# Reading the interface between an antibody Fv and a DUF2384 protein

The surface covered by the binder was mostly helical, with an adjoining loop, and mixed charged side chains with nonpolar ones. It belonged to a DUF2384 domain-containing protein from Alphaproteobacteria. All structures and outcomes described here were computed rather than measured, and real binding may differ.

Target sequence: MSAAKSVAAAVSGSIDTAQTRDALEIFSEIAEHWGLSTDQQINLLGSPARSTFFKWKKEGGTLPADTQERLSHIYSIYKALEILLPDTSVADGWMKRSNRAFAGESALERALTGLSGVYEVRRYLDAQRG

Starting antibody Fv: VH: EVQLVESGGGLVQPGGSLRLSCAASGFIDIFDSFHWVRQAPGKGLEWVARIFVGFPHPRYADSVKGRFTISADTSKNTAYLQMNSLRAEDTAVYYCSRISYINGQRTEVWGQGTLVTVSS VL: DIQMTQSPSSLSASVGDRVTITCRASQDISKDLAWYQQKPGKAPKLLIYSASTLQSGVPSRFSGSRSGTDFTLTISSLQPEDFATYYCQQYYYFPFTFGQGTKVEIK

Structure prediction before any mutation:
């Protein structure tokens, strides 16, 4: 994969606030499925100020690169769970379930430790898909 | 290339119901959105509804809230608009569009439209 | 609802003319504005999004600009295929309202 050809960095120059708002709306639906508290949602997005978090949800805005990466992982986690666990209630509950792959912690507890924890959960699920 | 084909339009009496379909060819990401936009004869465009594929929280124009329901079936690559309690002012060509962002670039695909006529 | 006031409602122009269409939002919509072209019997076609970003495949004679809540679509040199009706649409907040349209006719 060519980082220069992926246009991941260049894409920020063409992203509008509506694309950001759509991403936050989708994140909010995922958070509802997973039963996340507001504090957990804020943590997963990189711990923005509470006022900034609500402004993003209402009006959109420019997201930090760290937050954009976190959202990408969170979407991939949700999508992988949908594929791996066809029963919606099982898929939605998986993030909070105690898990031996995470030393008895939940995947959510691991994701709340930081970006590397979010990525670890994504990698685990990607490996299960083959 | 994704293509959209609307169907289900026709003539219906006031108070009646119709279900419109918007069949998509090609790949559809669960983060794509489907929109319905209508145009009354000789009039401008009016946004009606939007849904994200795979997420069940749609949005509606006030003029249709409580009467219309947008939905999507990912297994059939199809979006729907269920229209109930139809009124004469709902007479329009109904367009389906899909909006996606690929590498931050907006992509829109529109169907050909399907005519709904609400008349006694 | 956010009102989009488009002007003029119609205009007559000749091939080669510079054409300017404006759209004013009733409140701040950031840059969340699209311009569409529609020909009779056809679906709308996206020309410009984010106020000024030209959609892929759209001729460079089309451009968009923003000054506060005032948005402008410009066609620098009108071509025969540009005779159509043009709409602005805000997508800042629901409902995603359109302007009433501007019909560009042959003079």
């Amino acid at each position: 994969m060519s980082a220069a050809k992926s246009v991941a960095a260049a894409v920020s120059g063409s992203i509008d606030t509506a694309q950001t708002r759509d991403a936050l709306e989708i994140f909010s639906e995922i958070a509802e499925h997973w039963g996340l508290s507001t504090d957990q949602q804020i943590n997963l997005l990189g711990s923005p100020a509470r006022s900034t978090f609500f402004k993003w949800k209402k009006e959109g805005g420019t997201l930090p690169a760290d937050t954009q990466e976190r959202l990408s992982h969170i979407y991939s986690i949700y999508k992988a769970l949908e594929i791996l666990l066809p029963d919606t209630s099982v898929a939605d509950g998986w993030m909070k379930r105690s898990n031996r792959a995470f030393a008895g912690e939940s995947a959510l507890e691991r994701a709340l430790t930081g970006l590397s924890g979010v990525y670890e959960v994504r990698r685990y699920l990607d490996a299960q898909r083959g | 290339e994704v293509q959209l084909v609307e169907s289900g339009g026709g003539l219906v009496q006031p108070g009646g119901s119709l279900r419109l379909s918007c069949a998509a060819s090609g790949f559809i990401d669960i983060f794509d959105s489907f929109h319905w936009v209508r145009q009354a004869p000789g009039k401008g465009l009016e946004w009606v509804a939007r849904i994200f594929v795979g997420f069940p929280h749609p949005r509606y124009a006030d003029s249709v809230k409580g009467r219309f329901t947008i939905s999507a079936d990912t297994s059939k690559n199809t979006a729907y608009l269920q229209m109930n309690s139809l009124r004469a002012e709902d007479t329009a060509v109904y367009y389906c569009s899909r909006i996606s962002y690929i590498n931050g670039q907006r992509t829109e695909v529109w169907g050909q439209g399907t005519l709904v006529t609400v008349s006694s | 609802d956010i009102q989009m006031t488009q002007s003029p409602s119609s205009l007559s122009a000749s091939v080669g003319d510079r054409v300017t269409i404006t759209c004013r939002a009733s409140q701040d919509i950031s840059k969340d504005l699209a311009w569409y072209q529609q020909k009779p019997g056809k679906a709308p076609k996206l020309l410009i999004y984010s106020a000024s970003t030209l959609q892929s495949g759209v001729p460079s004679r089309f451009s968009g600009s923003r000054s506060g809540t005032d948005f402008t679509l410009t066609i620098s040199s009108l071509q025969p295929e540009d005779f159509a009706t043009y709409y602005c649409q805000q997508y800042y907040y629901f409902p995603f309202t359109f302007g009433q349209g501007t019909k560009v006719e042959i003079k």

Numbering runs sequentially along each chain rather than following an antibody scheme, and binder residues are marked VH or VL.

In the starting model, VH Phe31, Phe52 and Phe55 gathered around target Ile26. Nearby, VH Arg50, His57 and Arg59 faced an acidic strip formed by target Asp22, Glu25 and Glu29, while VH Asp29 paired with target Lys79. VL covered the target from Asp16 to Arg21. Each candidate was made from, and compared with, the best design so far, called the template.

## 1. VL Lys31His and Asp32His

Placing histidines at these neighbouring CDR-L1 positions was predicted to be harmful. VL Lys31 had rested against target Asp16. VL Asp32, although close to the like charge of that aspartate, had hydrogen-bonded to target Thr17 and formed a salt bridge with target Arg21.

The candidate could not be placed reliably on the target, so its new contacts were unknown. Replacing charged side chains with mostly neutral rings may have disrupted this polar network, but neither mutation was tested alone. The template stayed unchanged.

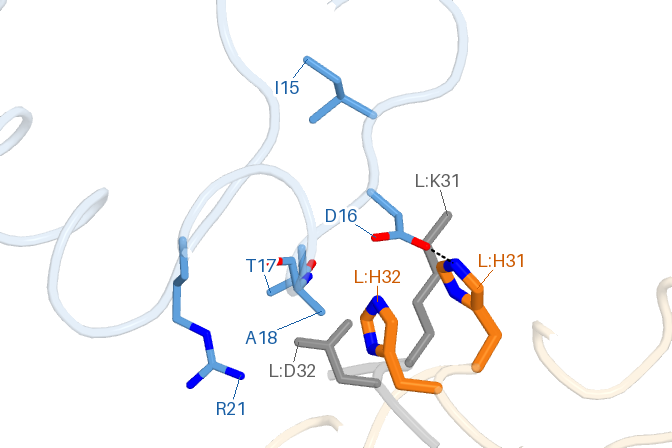
VL Lys31His and Asp32His are shown near target Asp16, Thr17 and Arg21, with old side chains in gray, new ones in orange and target residues in blue. In every panel, a dashed line is a polar contact in that particular model; the text follows the consensus of the predictions, so the two can differ.

## 2. VH Phe27His and VL Tyr91Asn

The modelled interface deteriorated with this pair, and both mutations were dropped. VH Phe27, in CDR-H1, had made no lasting contact with the target. VL Tyr91, in CDR-L3, had hydrogen-bonded to target Asp16 and lain against Asp16 and Ala18, while its backbone bonded to target Arg21.

No trustworthy pose emerged. Asparagine probably lacked the reach and surface of tyrosine, although an effect of the VH mutation on loop shape could not be excluded.

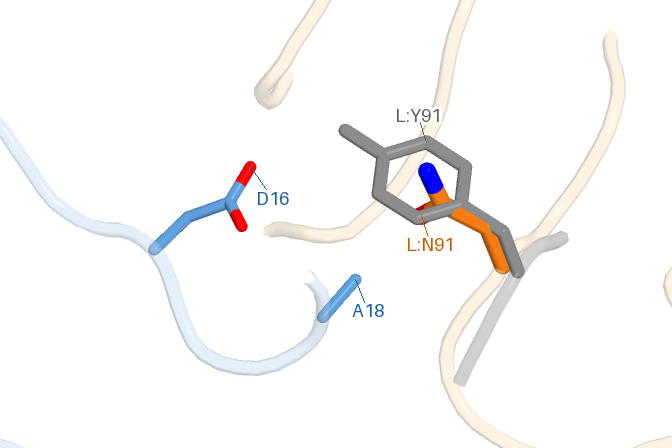
VL Tyr91Asn is shown beside target Asp16 and Ala18.

## 3. VL Tyr92His and Tyr93Arg

Together, these CDR-L3 mutations were predicted to be helpful, and the candidate became the template. VL His92 kept the hydrogen bond to target Arg21 that tyrosine had made, a backbone interaction needing no particular side chain. VL Tyr93 had only grazed target Arg21, and the arginine replacing it found no consistent partner. These contacts did not explain the gain.

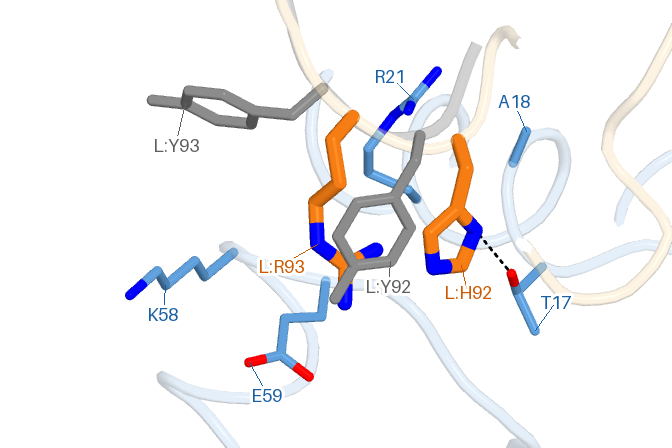
VL Tyr92His and Tyr93Arg appear with target Thr17, Ala18, Arg21, Lys58 and Glu59.

## 4. VH Ile99Leu

With leucine at this CDR-H3 position, the modelled interface improved, and the mutation was carried forward. Isoleucine had made no persistent target contact, whereas leucine just brushed target Asp22.

So faint a contact was a thin explanation. Leucine branches one carbon farther from the backbone than isoleucine, and that shape may have suited the base of the loop better.

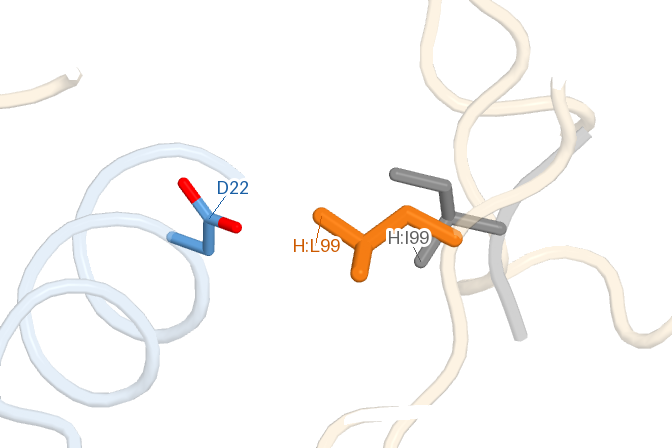
VH Ile99Leu is shown next to target Asp22.

## 5. VH Phe52Leu

This CDR-H2 mutation was predicted to be very harmful and was discarded. The phenylalanine ring had lain across target Asp22, Glu25 and Ile26, on adjacent turns of a helix. With leucine, the binder had no dependable placement.

Both side chains are hydrophobic, so nonpolar character alone seemed insufficient. The site probably favored the broad, flat face of a ring.

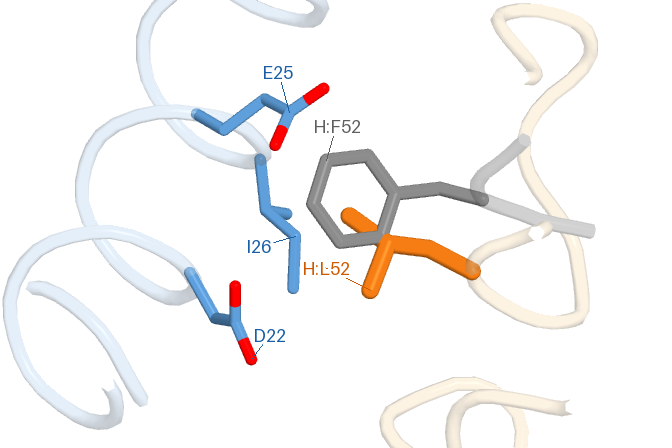
VH Phe52Leu is shown against target Asp22, Glu25 and Ile26.

## 6. VH Phe31Tyr and Asn103Asp

The modelled interface improved greatly, and both mutations entered the template. In CDR-H1, VH Phe31 had touched target Ala3, Val7, Ile26 and Tyr75. Tyrosine exchanged the contact with target Ala3 for one with target Ile30 and added a hydrogen bond to the backbone of target Tyr75. In CDR-H3, VH Asn103 had lacked a regular partner, and aspartate only skimmed target Ala9.

Contacts also shifted elsewhere. Target Asp16 lost VH Tyr101 and Arg106 as partners and settled against VL Lys31 and Asp32, the latter gaining a hydrogen bond to the backbone of target Thr17. A hydroxyl anchoring an already packed ring was a plausible source of the gain, but the two mutations were not separated.

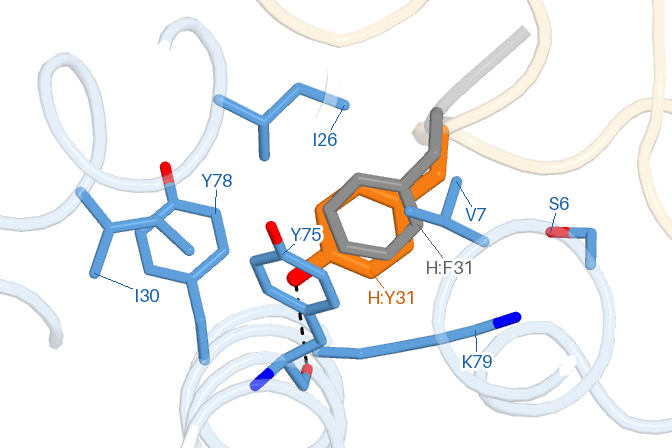
VH Phe31Tyr is shown among target residues including Val7, Ile26, Ile30 and Tyr75.

## 7. VH Tyr31Phe and His57Pro

Restoring phenylalanine in CDR-H1 while placing proline in CDR-H2 made the modelled interface deteriorate sharply, so the template was retained. VH Phe31 still touched target Tyr75 but lost the hydrogen bond and the packing with target Val7, Ile26 and Ile30. VH Pro57 stayed against target Glu29 without histidine's hydrogen bond.

VH Ile30 also parted from target Lys79, and VL Asp32 and Ser50 no longer packed against target Asp16, suggesting a wider shift. This candidate alone could not apportion the damage.

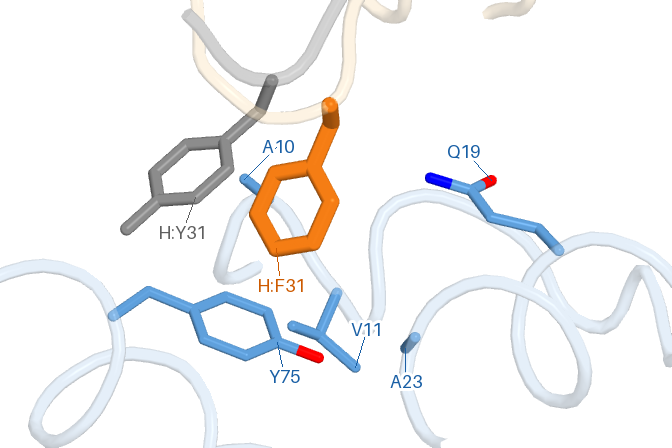
VH Tyr31Phe is shown with target Ala10, Val11, Gln19, Ala23 and Tyr75, the old binder being laid onto the new pose.

## 8. VH His57Pro

On its own, the proline was predicted to be strongly harmful, and it was rejected. Histidine had both packed against and hydrogen-bonded to target Glu29, whereas proline made only glancing contact with target Glu25 and Glu29.

Proline cannot donate a hydrogen bond and restricts the backbone, and either property could have mattered. Because this mutation sufficed for a large loss, candidate 7 did not establish the value of VH Tyr31.

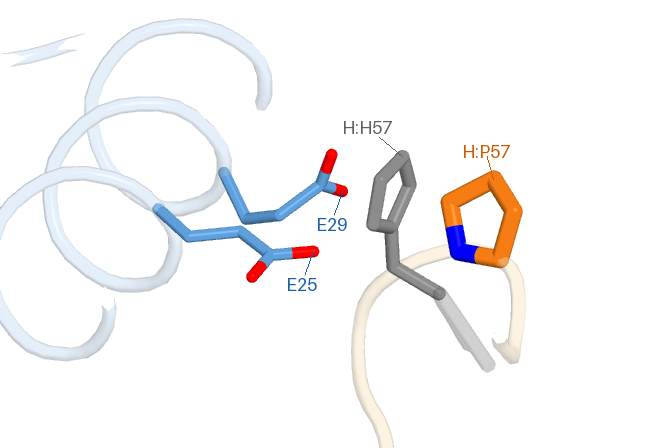
VH His57Pro appears beside target Glu25 and Glu29.

## 9. VL Gln55Glu

Adding a negative charge here in CDR-L2 was predicted to be harmless, though it offered no advantage and was not kept. Neither glutamine nor glutamate engaged the target steadily, which probably explained the tolerance. Elsewhere, the hydrogen bond from VL Lys31 to the backbone of target Ile15 disappeared at no evident cost.

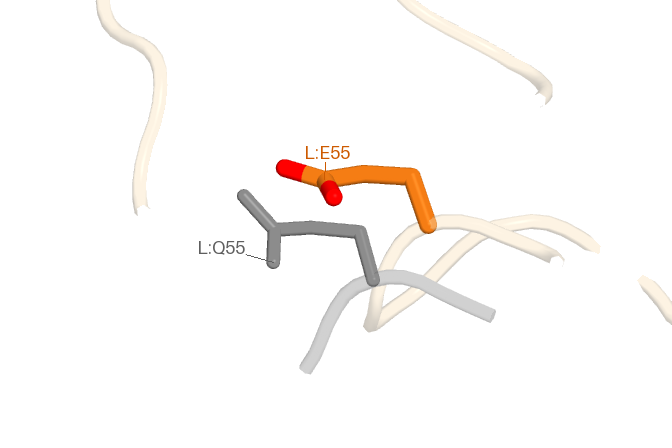
VL Gln55Glu is shown with no target residue close enough to be drawn.

## 10. VH His57Pro and VL His92Tyr

A large deterioration of the modelled interface followed these mutations, and the template stood. VH Pro57 again lay against target Glu29 without a hydrogen bond. VL His92 had by now acquired a hydrogen bond to target Thr17, which tyrosine lost while preserving the backbone bond to target Arg21. VL Lys31 also released the backbone of target Ile15.

The proline could have accounted for the result by itself, leaving the effect of the VL reversion uncertain.

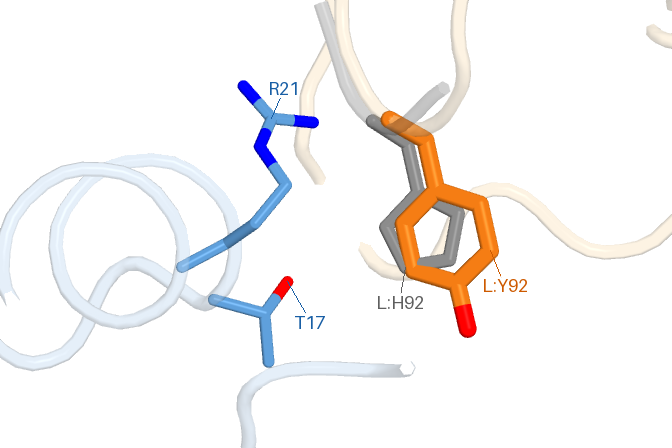
VL His92Tyr is shown with target Thr17 and Arg21.

## 11. VH Asp29Gly and VL His92Tyr

This combination was predicted to be severely harmful and was set aside. Glycine in CDR-H1 removed the salt bridge to target Lys79, and VL Tyr92 again kept the backbone bond to target Arg21 but not the bond to target Thr17. Packing was also lost between VL Asp32 and target Thr17, and between VL Phe94 and Phe96 and target Arg21.

The missing charge pair, a more flexible loop or looser VL contacts could each have contributed, as neither mutation was isolated.

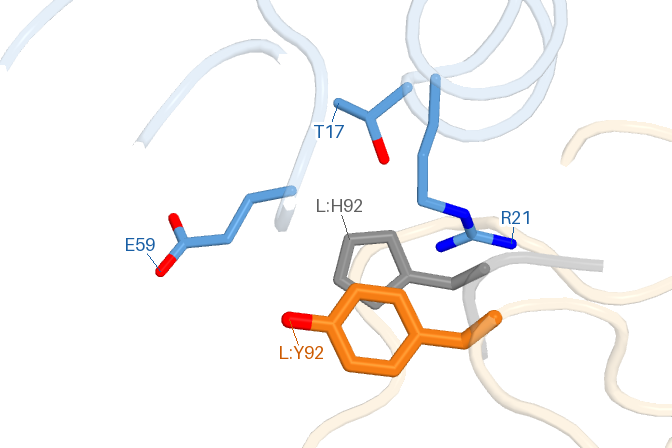
VL His92Tyr appears near target Thr17, Arg21 and Glu59.

## 12. VL Asp32Tyr and Arg93Ser

The modelled interface deteriorated markedly, and neither mutation was adopted. In the template, VL Asp32 had fitted against target Asp16, Thr17 and Ala18, hydrogen-bonding to the Thr17 side chain and the backbone of Thr17 and Ala18. VL Arg93 had only lightly touched target Arg21 and Glu59.

The candidate's pose was too uncertain to interpret. A small carboxylate is well suited to the exposed backbone amides at the start of a helix, and bulky tyrosine probably could not substitute. That reading fitted candidate 1 too, although both candidates carried a second mutation.

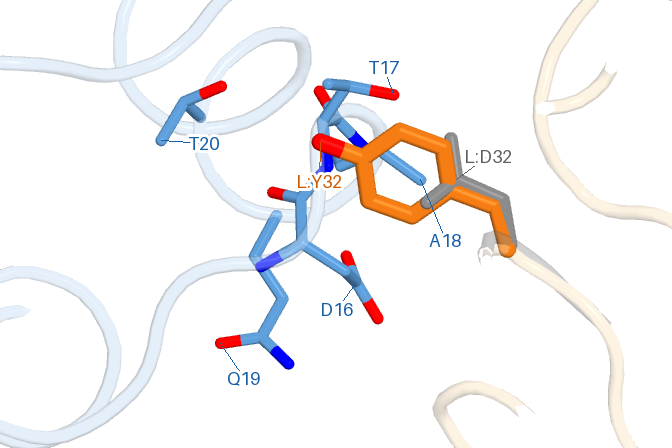
VL Asp32Tyr is shown with target Asp16 through Thr20, the variant being laid onto the earlier design's pose.

## 13. VL Tyr49Trp and Phe96Val

These framework and CDR-L3 mutations were predicted to be harmless together, but did not displace the template. VL Tyr49 had grazed target Gln19, and the larger tryptophan rested on target Ile15. Valine gave up the contact of VL Phe96 with target Arg21, and VL Ser50 lost its hydrogen bond to target Asp16. Gains and losses may have cancelled, or each may have mattered little.

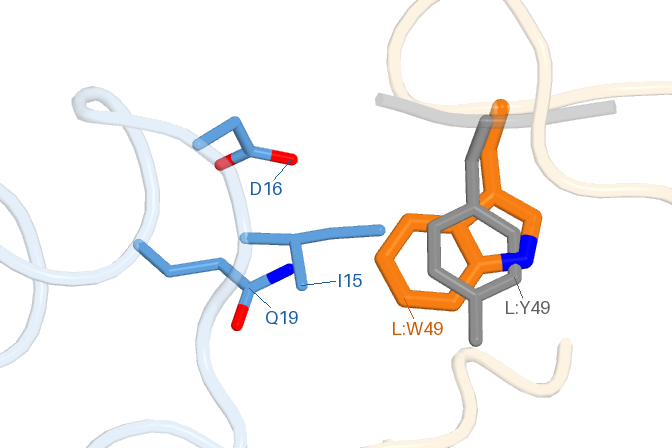
VL Tyr49Trp is shown near target Ile15, Asp16 and Gln19.

## 14. VL Lys31Met

Methionine at this CDR-L1 position left the modelled interface about as good as before, and the template kept lysine. That residue had hydrogen-bonded to the backbone of target Ile15 and leaned on target Asp16, whereas methionine held no stable contact. Those interactions therefore seemed dispensable, which pointed tentatively to VL Asp32His as the trouble in candidate 1.

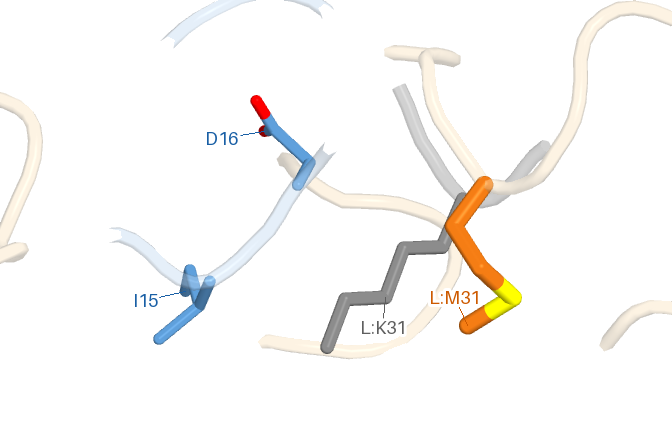
VL Lys31Met appears beside target Ile15 and Asp16.

## 15. VH Arg50Leu

Replacing this CDR-H2 arginine was predicted to be highly harmful, and the mutation was not retained. Arginine had formed salt bridges with target Asp22 and Glu25, and no convincing pose was found with leucine. The shorter, uncharged side chain presumably left this part of the acidic strip poorly compensated.

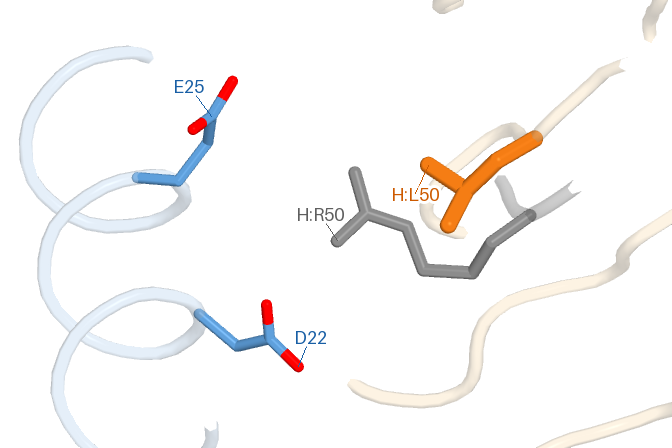
VH Arg50Leu is shown with target Asp22 and Glu25.

## The resulting design and what the target favored

Candidate 6 was the best overall, carrying VH Phe31Tyr, Ile99Leu and Asn103Asp with VL Tyr92His and Tyr93Arg. Its interface was modelled with confidence and was predicted to be much better than the starting one.

Final sequence: VH: EVQLVESGGGLVQPGGSLRLSCAASGFIDIYDSFHWVRQAPGKGLEWVARIFVGFPHPRYADSVKGRFTISADTSKNTAYLQMNSLRAEDTAVYYCSRLSYIDGQRTEVWGQGTLVTVSS VL: DIQMTQSPSSLSASVGDRVTITCRASQDISKDLAWYQQKPGKAPKLLIYSASTLQSGVPSRFSGSRSGTDFTLTISSLQPEDFATYYCQQYHRFPFTFGQGTKVEIK

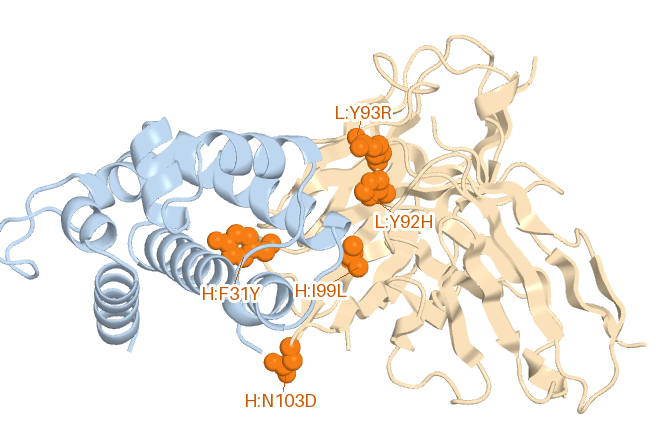
The whole final complex is shown with the target in pale blue, the binder in pale orange and side chains that differ from the start as orange spheres.

The predictions favored an aromatic cluster around target Ile26, made of VH Tyr31, Phe52 and Phe55, bordered by matching polar groups. These were positive VH Arg50 at target Asp22 and Glu25, hydrogen-bonding VH His57 at target Glu29 and, less certainly, negative VH Asp29 at target Lys79. Along target Asp16 to Arg21, they favored compact VL Asp32 with hydrogen-bonding rings at VL Tyr91 and His92.

Single mutations directly supported VH Arg50, Phe52, His57 and Leu99. VH Phe55 was never varied, and the other preferences rested on paired changes. VL positions 31, 49, 55 and 96 tolerated some substitution without benefit. The predictions argued against leucine at VH 50 or 52, proline at VH 57 and, more tentatively, a bulky ring at VL 32.